# Changing a nanobody's interface with a HicA toxin

The target is an addiction module toxin of the HicA family, from the Parcubacteria group.

Target sequence: MKPAEMLRVLLKAGFVIIRTRGSHILLRHPVTKRATTVLMHSGDLYRRTIANTLKQAGLPVKEFLRLLKH

Starting nanobody, numbered sequentially rather than by an antibody scheme: QVQLVESGGGLVQAGGSLRLSCAASGFTLSITQEGWYRQAPGKEREFVAAIRVVTGSTYYADSVKGRFTISRDNAKNTVYLQMNSLKPEDTAVYYCAVKAFSRSNPDIFKAYWGQGTQVTVSS

The predicted pose of the binder on its target:
């Protein structure tokens, strides 16, 4: 999974980009107020990085998989 | 060439209003989010407001909530920031920003910035 794919899922989930600093993108959800980051580097995200990003976002794995497909 | 041009800045007394405009041109990108940031001298650039292009959903920094309104005119490719009840603390250079994925390479995400427009609020 590429960083851009994770970013697209978070945007579909309703997150808003608040800050970009270098390759770091900070997102926040306007309703839940949860925040998470995506690092926009080449290559695939590690499985642990994907898990941590979803945990910080409060995005259940089932919902993540649903948004990834569409 | 992608270009963002801000306008509508100026000098206004506290309690007054200004409307900023950001016209976008030359885009071959998939725009996801448009927004406004500001930077006062000696401070970091800070988030002011954003609008999601597909849904029209908006988000504001706490310091401007209730006073500022972001909107978009899709026909004109223009985003606006209506600023009411202005305070001296709102004095800054205001930047329009566009966040987009490349249409030719969807793994590429970019932020585009205008040159900025000065807003000065006198007490």

All structures and effects described here are computed predictions, not measurements.

## Step 1: F101->Y and F109->H

Q: In the binder's CDR3, F101 rests against target A4, L7, R8 and L11, and F109 against target L7, I17 and I25. Does F101->Y with F109->H improve predicted binding?

A: No, it makes predicted binding far worse, and the starting design remains the baseline. The variant cannot be placed reliably on the target. Both changes add polar groups, which probably suit this largely hydrophobic patch poorly.

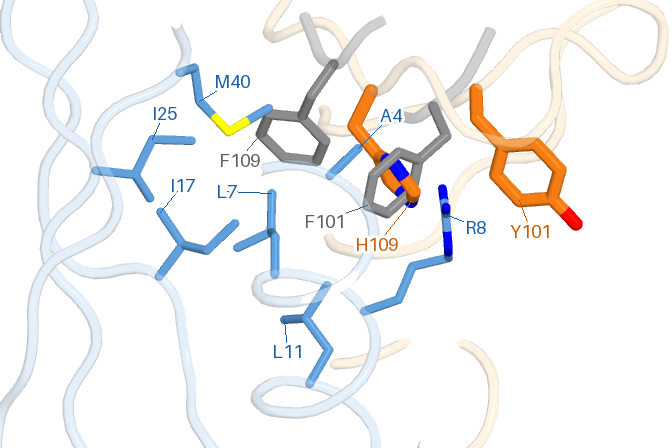
F101->Y and F109->H overlaid on the baseline pose near target L7, L11 and I17, with old side chains gray, new ones orange and target residues blue. In every panel, a dashed line is a polar contact in that particular model; the text follows the consensus of the predictions, so the two can differ.

## Step 2: Y59->F and A111->L

Q: Binder Y59 in CDR2 touches target V16, I18 and P30 and hydrogen-bonds to R28, while A111 in CDR3 grazes target T20. Would Y59->F with A111->L likely compromise the binder's hold?

A: Yes, the predicted hold is far weaker, so both are dropped. No dependable pose emerges. The missing hydroxyl or the bulkier leucine could be responsible.

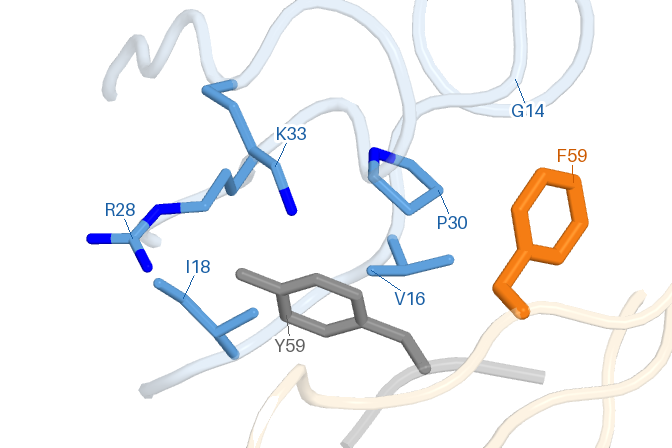
Y59->F beside target V16, I18, R28 and P30.

## Step 3: D107->S

Q: Binder D107 in CDR3 lies against target K2. Is D107->S harmful or helpful to the complex?

A: Harmful, by prediction, so the baseline stays. Serine only brushes target K2 and A4, although binder Y37 gains a hydrogen bond to the target's I17 backbone. Removing a negative charge near lysine may cost some attraction.

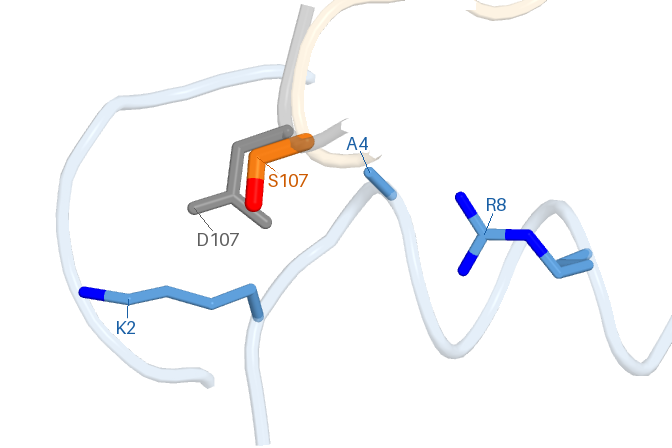
D107->S near target K2, A4 and R8.

## Step 4: A50->G

Q: Binder A50 in CDR2 just reaches target V16. What verdict would you give A50->G?

A: Unfavourable; predicted binding goes down, and alanine stays. The pose becomes uncertain. So small a contact hardly explains this, but glycine may loosen the strand supporting CDR2.

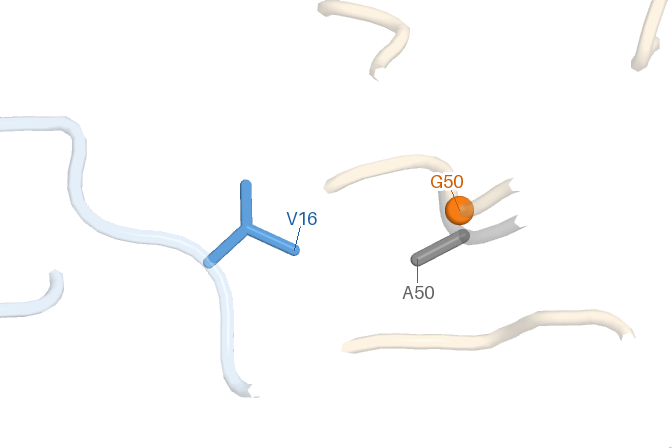
A50->G next to target V16.

## Step 5: R52->N

Q: Binder R52 in CDR2 leans on target L11 and hydrogen-bonds to the backbone of L11 and F15. Does R52->N improve binding?

A: Yes, predicted binding improves greatly, and this becomes the baseline. Asparagine keeps both backbone bonds. Binder V54 and T55 now meet target K12, and binder F47 meets target V16, though binder K99 loses its hydrogen bond to target T20. The shorter side chain probably lets CDR2 settle closer.

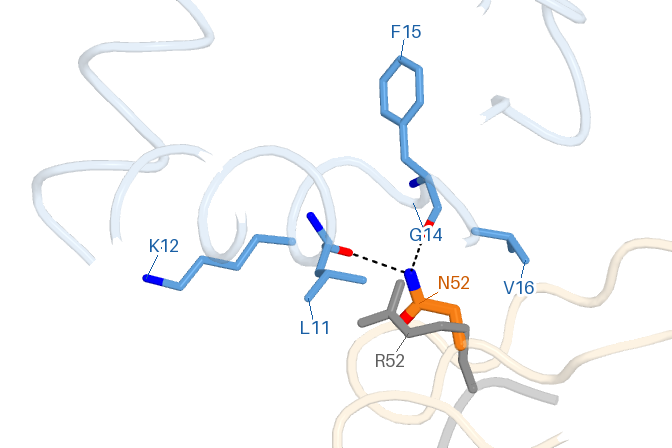
R52->N with target L11, K12, F15 and V16.

## Step 6: T32->Y and D107->S

Q: Binder T32 in CDR1 touches target L11, while binder D107 now only skims target K2, A4, R8 and M40. Would T32->Y with D107->S likely compromise the hold?

A: Unlikely; the hold is predicted to tighten, and both changes join the baseline. Tyrosine covers target R8, L11 and K12 and hydrogen-bonds to R8, and serine touches target K2. Binder T55 loses target K12, and binder Y59 loses target H29. Tyrosine plausibly drives the gain, since serine alone hurts in step 3, but that is on a different baseline.

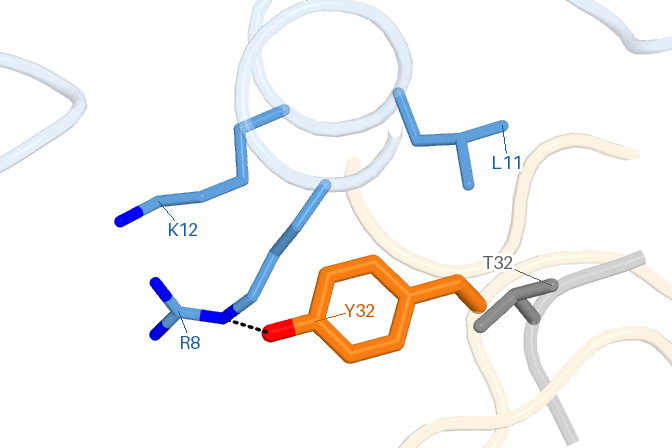
T32->Y beside target R8, L11 and K12.

## Step 7: F109->L

Q: Binder F109 now sits against target L7 and I17. Is F109->L harmful or helpful?

A: Very harmful in the model, so phenylalanine stays. Leucine retains only target L7. Binder Y32 and Y37 lose their packing against target K12 and I18 respectively, while binder S57 gains target P30. Leucine seems too small to bridge the target's helix and strand.

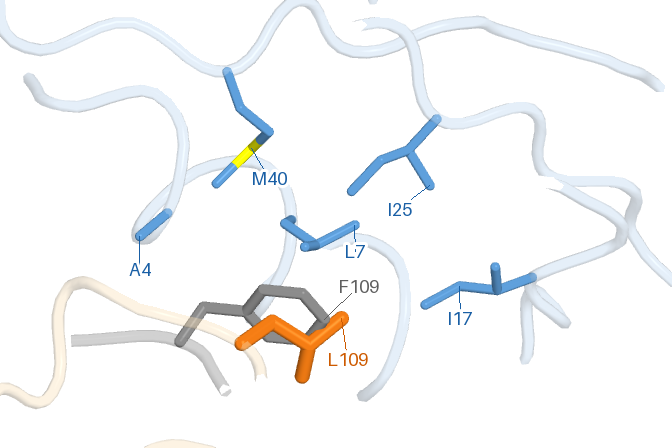
F109->L among target L7, I17, I25 and M40.

## Step 8: A111->E

Q: Binder A111 has no consistent target contact in this baseline. What is the verdict on A111->E?

A: Neutral; predicted binding is about flat, and the change is not kept. Glutamate hydrogen-bonds to target T20, but that bond may only repay the cost of displacing water.

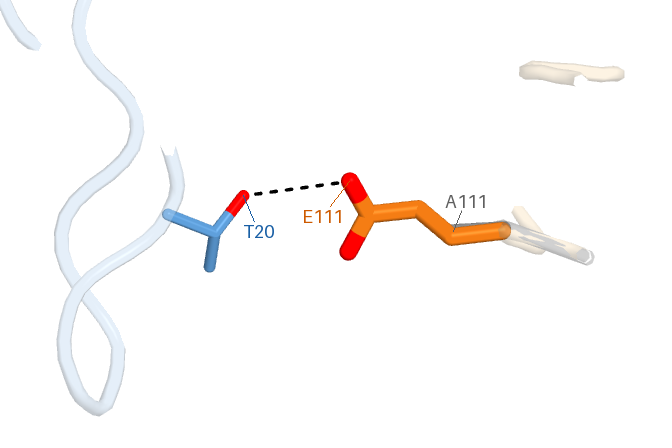
A111->E next to target T20.

## Step 9: Q33->F and N52->Q

Q: Binder Q33 in CDR1 lies along target V16 and I17, hydrogen-bonding to the I17 backbone. Binder N52 touches target G14 and bonds to the L11 and F15 backbone. Does Q33->F with N52->Q improve binding?

A: No, predicted binding is far worse, and the baseline stands. The model finds no trustworthy pose. Phenylalanine cannot supply glutamine's hydrogen bond, and an extra methylene at 52 may misplace the amide; either could matter.

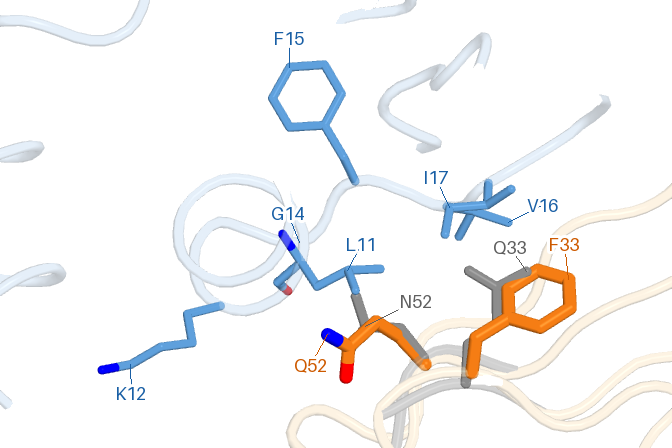
Q33->F and N52->Q overlaid on the baseline pose near target L11, F15, V16 and I17.

## Step 10: F101->D

Q: Binder F101 covers A4, L7, R8 and L11 on the target's helix. Would F101->D likely compromise the hold?

A: Yes, the modelled hold weakens, so the change is dropped. Aspartate forms a salt bridge with target R8 but loses the other three residues, while binder F109 picks up target L11. The charge pair apparently cannot replace broad hydrophobic contact.

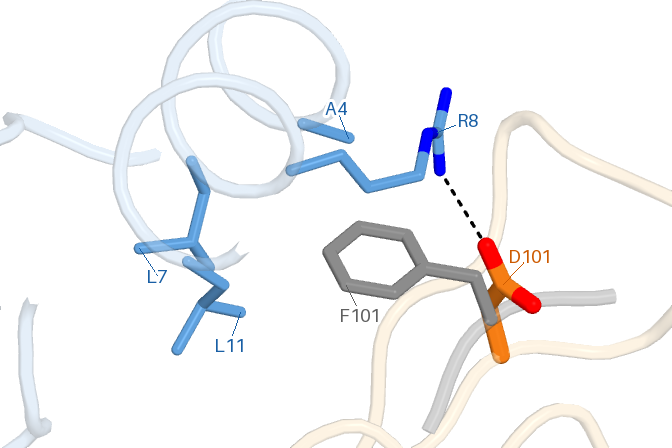
F101->D facing target A4, L7, R8 and L11.

## Step 11: T58->M and F109->L

Q: Binder T58 in CDR2 grazes target P30, and binder F109 spans target L7 and I17. Is T58->M with F109->L harmful or helpful?

A: Harmful, the prediction says, and neither is kept. Methionine still only grazes target P30, leucine again loses target I17, and binder S57 again reaches target P30. The missing ring is the likely cause, though these contacts do not clearly explain the milder loss than in step 7.

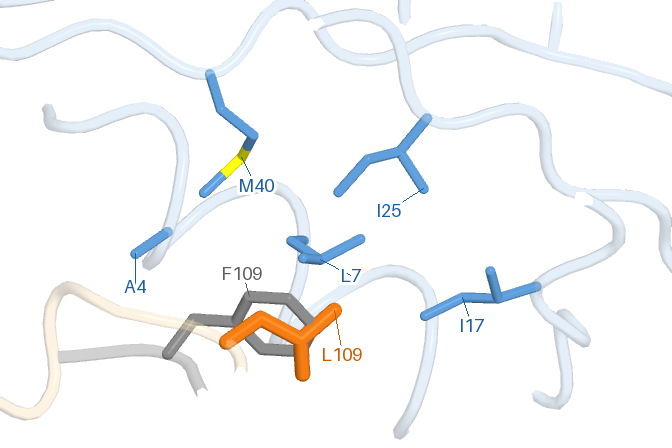
F109->L near target A4, L7, I17 and I25.

## Step 12: Y32->L and F101->I

Q: Binder Y32 hydrogen-bonds to target R8 and touches L11 and K12, while binder F101 covers target A4, L7, R8 and L11. What verdict would you give Y32->L with F101->I?

A: Unfavourable; computed binding falls, and both rings stay. Leucine loses the hydrogen bond and target K12, and isoleucine loses target L7 and L11. The smaller side chains probably cover too little helix, though their effects cannot be separated.

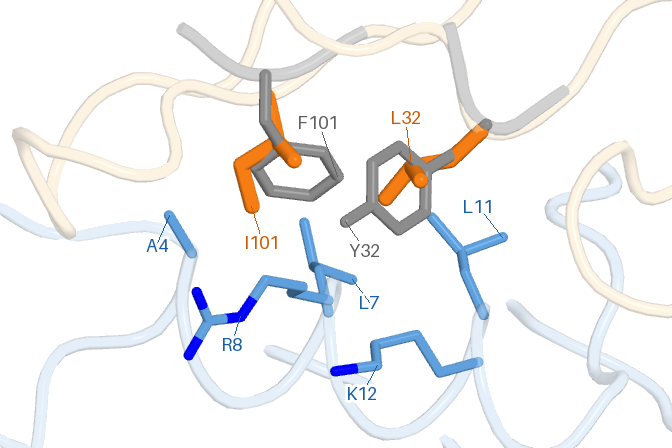
Y32->L and F101->I along target A4, L7, R8, L11 and K12.

## Step 13: N52->Y

Q: Binder N52 bonds to the target backbone at L11 and F15, beside G14. Does N52->Y improve binding?

A: No, predicted binding is far worse, so asparagine stays. The pose is too uncertain to read contacts from. A rigid ring probably cannot fit where compact asparagine or flexible arginine can reach the backbone.

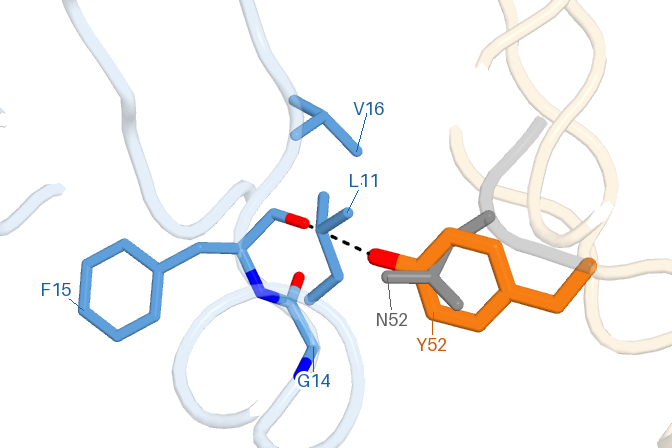
N52->Y beside target L11, G14, F15 and V16.

## Step 14: Y59->S and K99->F

Q: Binder Y59 touches target V16, I18 and P30 and hydrogen-bonds to R28, while K99 in CDR3 rests on target I17. Would Y59->S with K99->F likely compromise the hold?

A: Unlikely; the predicted hold tightens, and the pair enters the baseline. Phenylalanine contacts target I17 and T20, while serine keeps only target V16 and P30. Binder Y37 loses its bond to the target's I18 backbone, and binder N52 and T55 leave target G14. Added hydrophobic contact at 99 may outweigh these losses, but neither change is tested alone.

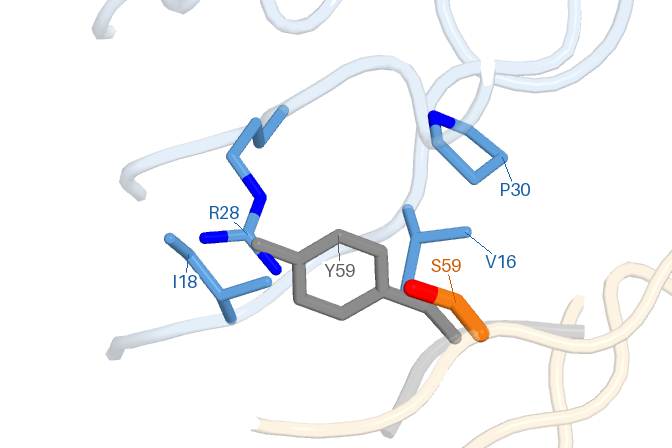
Y59->S with target V16, I18, R28 and P30.

## Step 15: Q33->W and T58->I

Q: Binder Q33 touches target V16 and I17 and bonds to the I17 backbone, while binder T58 brushes target P30. Is Q33->W with T58->I harmful or helpful?

A: Very harmful to the modelled complex, so both are dropped. Tryptophan keeps only target V16, and isoleucine makes no lasting contact. Binder N52 loses its bond to target F15, and binder F99 loses target T20. Binder Y37 gains packing against target I17, and binder E44 and D62 form salt bridges with target R19 and K33 respectively. This rearrangement suggests that tryptophan's bulk shifts the binder.

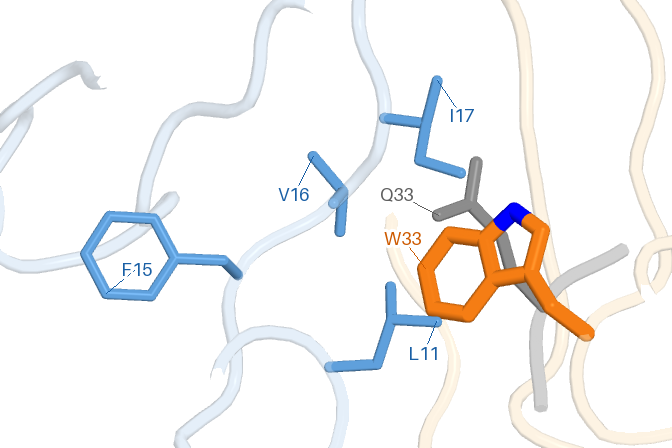
Q33->W near target L11, F15, V16 and I17.

## Step 16: Y32->P and S59->Y

Q: Binder Y32 covers target R8, L11 and K12 and hydrogen-bonds to R8, while binder S59 touches target V16 and P30. What is the verdict on Y32->P with S59->Y?

A: Strongly unfavourable; predicted binding drops sharply, and the baseline stands. Proline keeps only target L11, while tyrosine at 59 regains target I18 and the R28 bond. Binder F109 gains target I17, but binder F47 and P106 lose target V16 and E5 respectively. Proline is the likelier cause, since earlier baselines tolerate Y59.

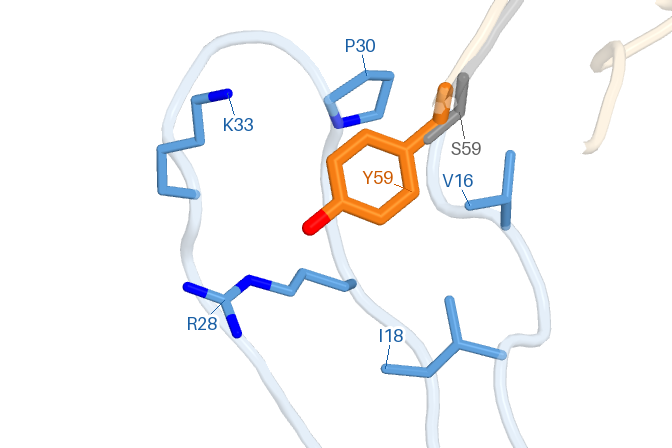
S59->Y beside target V16, I18, R28 and P30.

## The resulting design

The best design carries T32->Y, R52->N, Y59->S, K99->F and D107->S. It is predicted to bind far better than the start, with a confidently modelled interface.

Final sequence: QVQLVESGGGLVQAGGSLRLSCAASGFTLSIYQEGWYRQAPGKEREFVAAINVVTGSTSYADSVKGRFTISRDNAKNTVYLQMNSLKPEDTAVYYCAVFAFSRSNPSIFKAYWGQGTQVTVSS

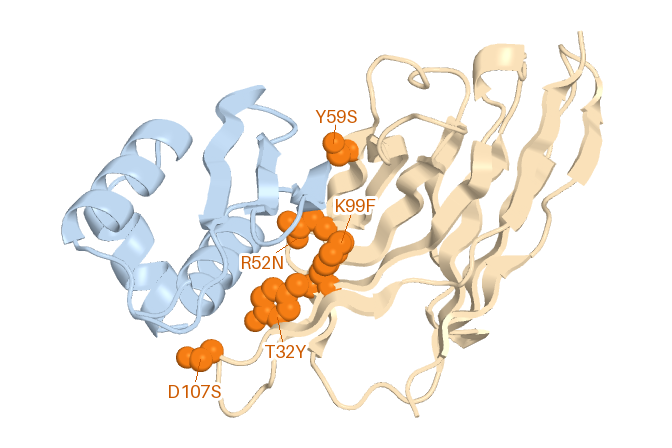
The final complex, with the target pale blue, the binder pale orange and side chains that differ from the start as orange spheres.

## What this target wants

The predictions favor aromatic binder residues over the target's helix and adjoining hydrophobic surface: Y32 on target R8, L11 and K12, F101 on target A4, L7, R8 and L11, and F109 on target L7, I25 and M40. They also favor amides that reach the target's backbone, with binder N52 bonding to target L11 and F15, and binder Q33 to target I17. The binder's framework residues Y37 and F47 support the target strand from V16 to I18. Binder F99 and S59 are favored only as a pair, and S107 only alongside Y32.

In the binder, the predictions argue against smaller or more polar side chains at 101 and 109, a ring at 52 and glycine at 50. Paired changes also cast doubt on rings at 33 and on leucine or proline at 32. An added salt bridge or hydrogen bond is not by itself enough to raise predicted binding, especially when hydrophobic coverage is lost in exchange.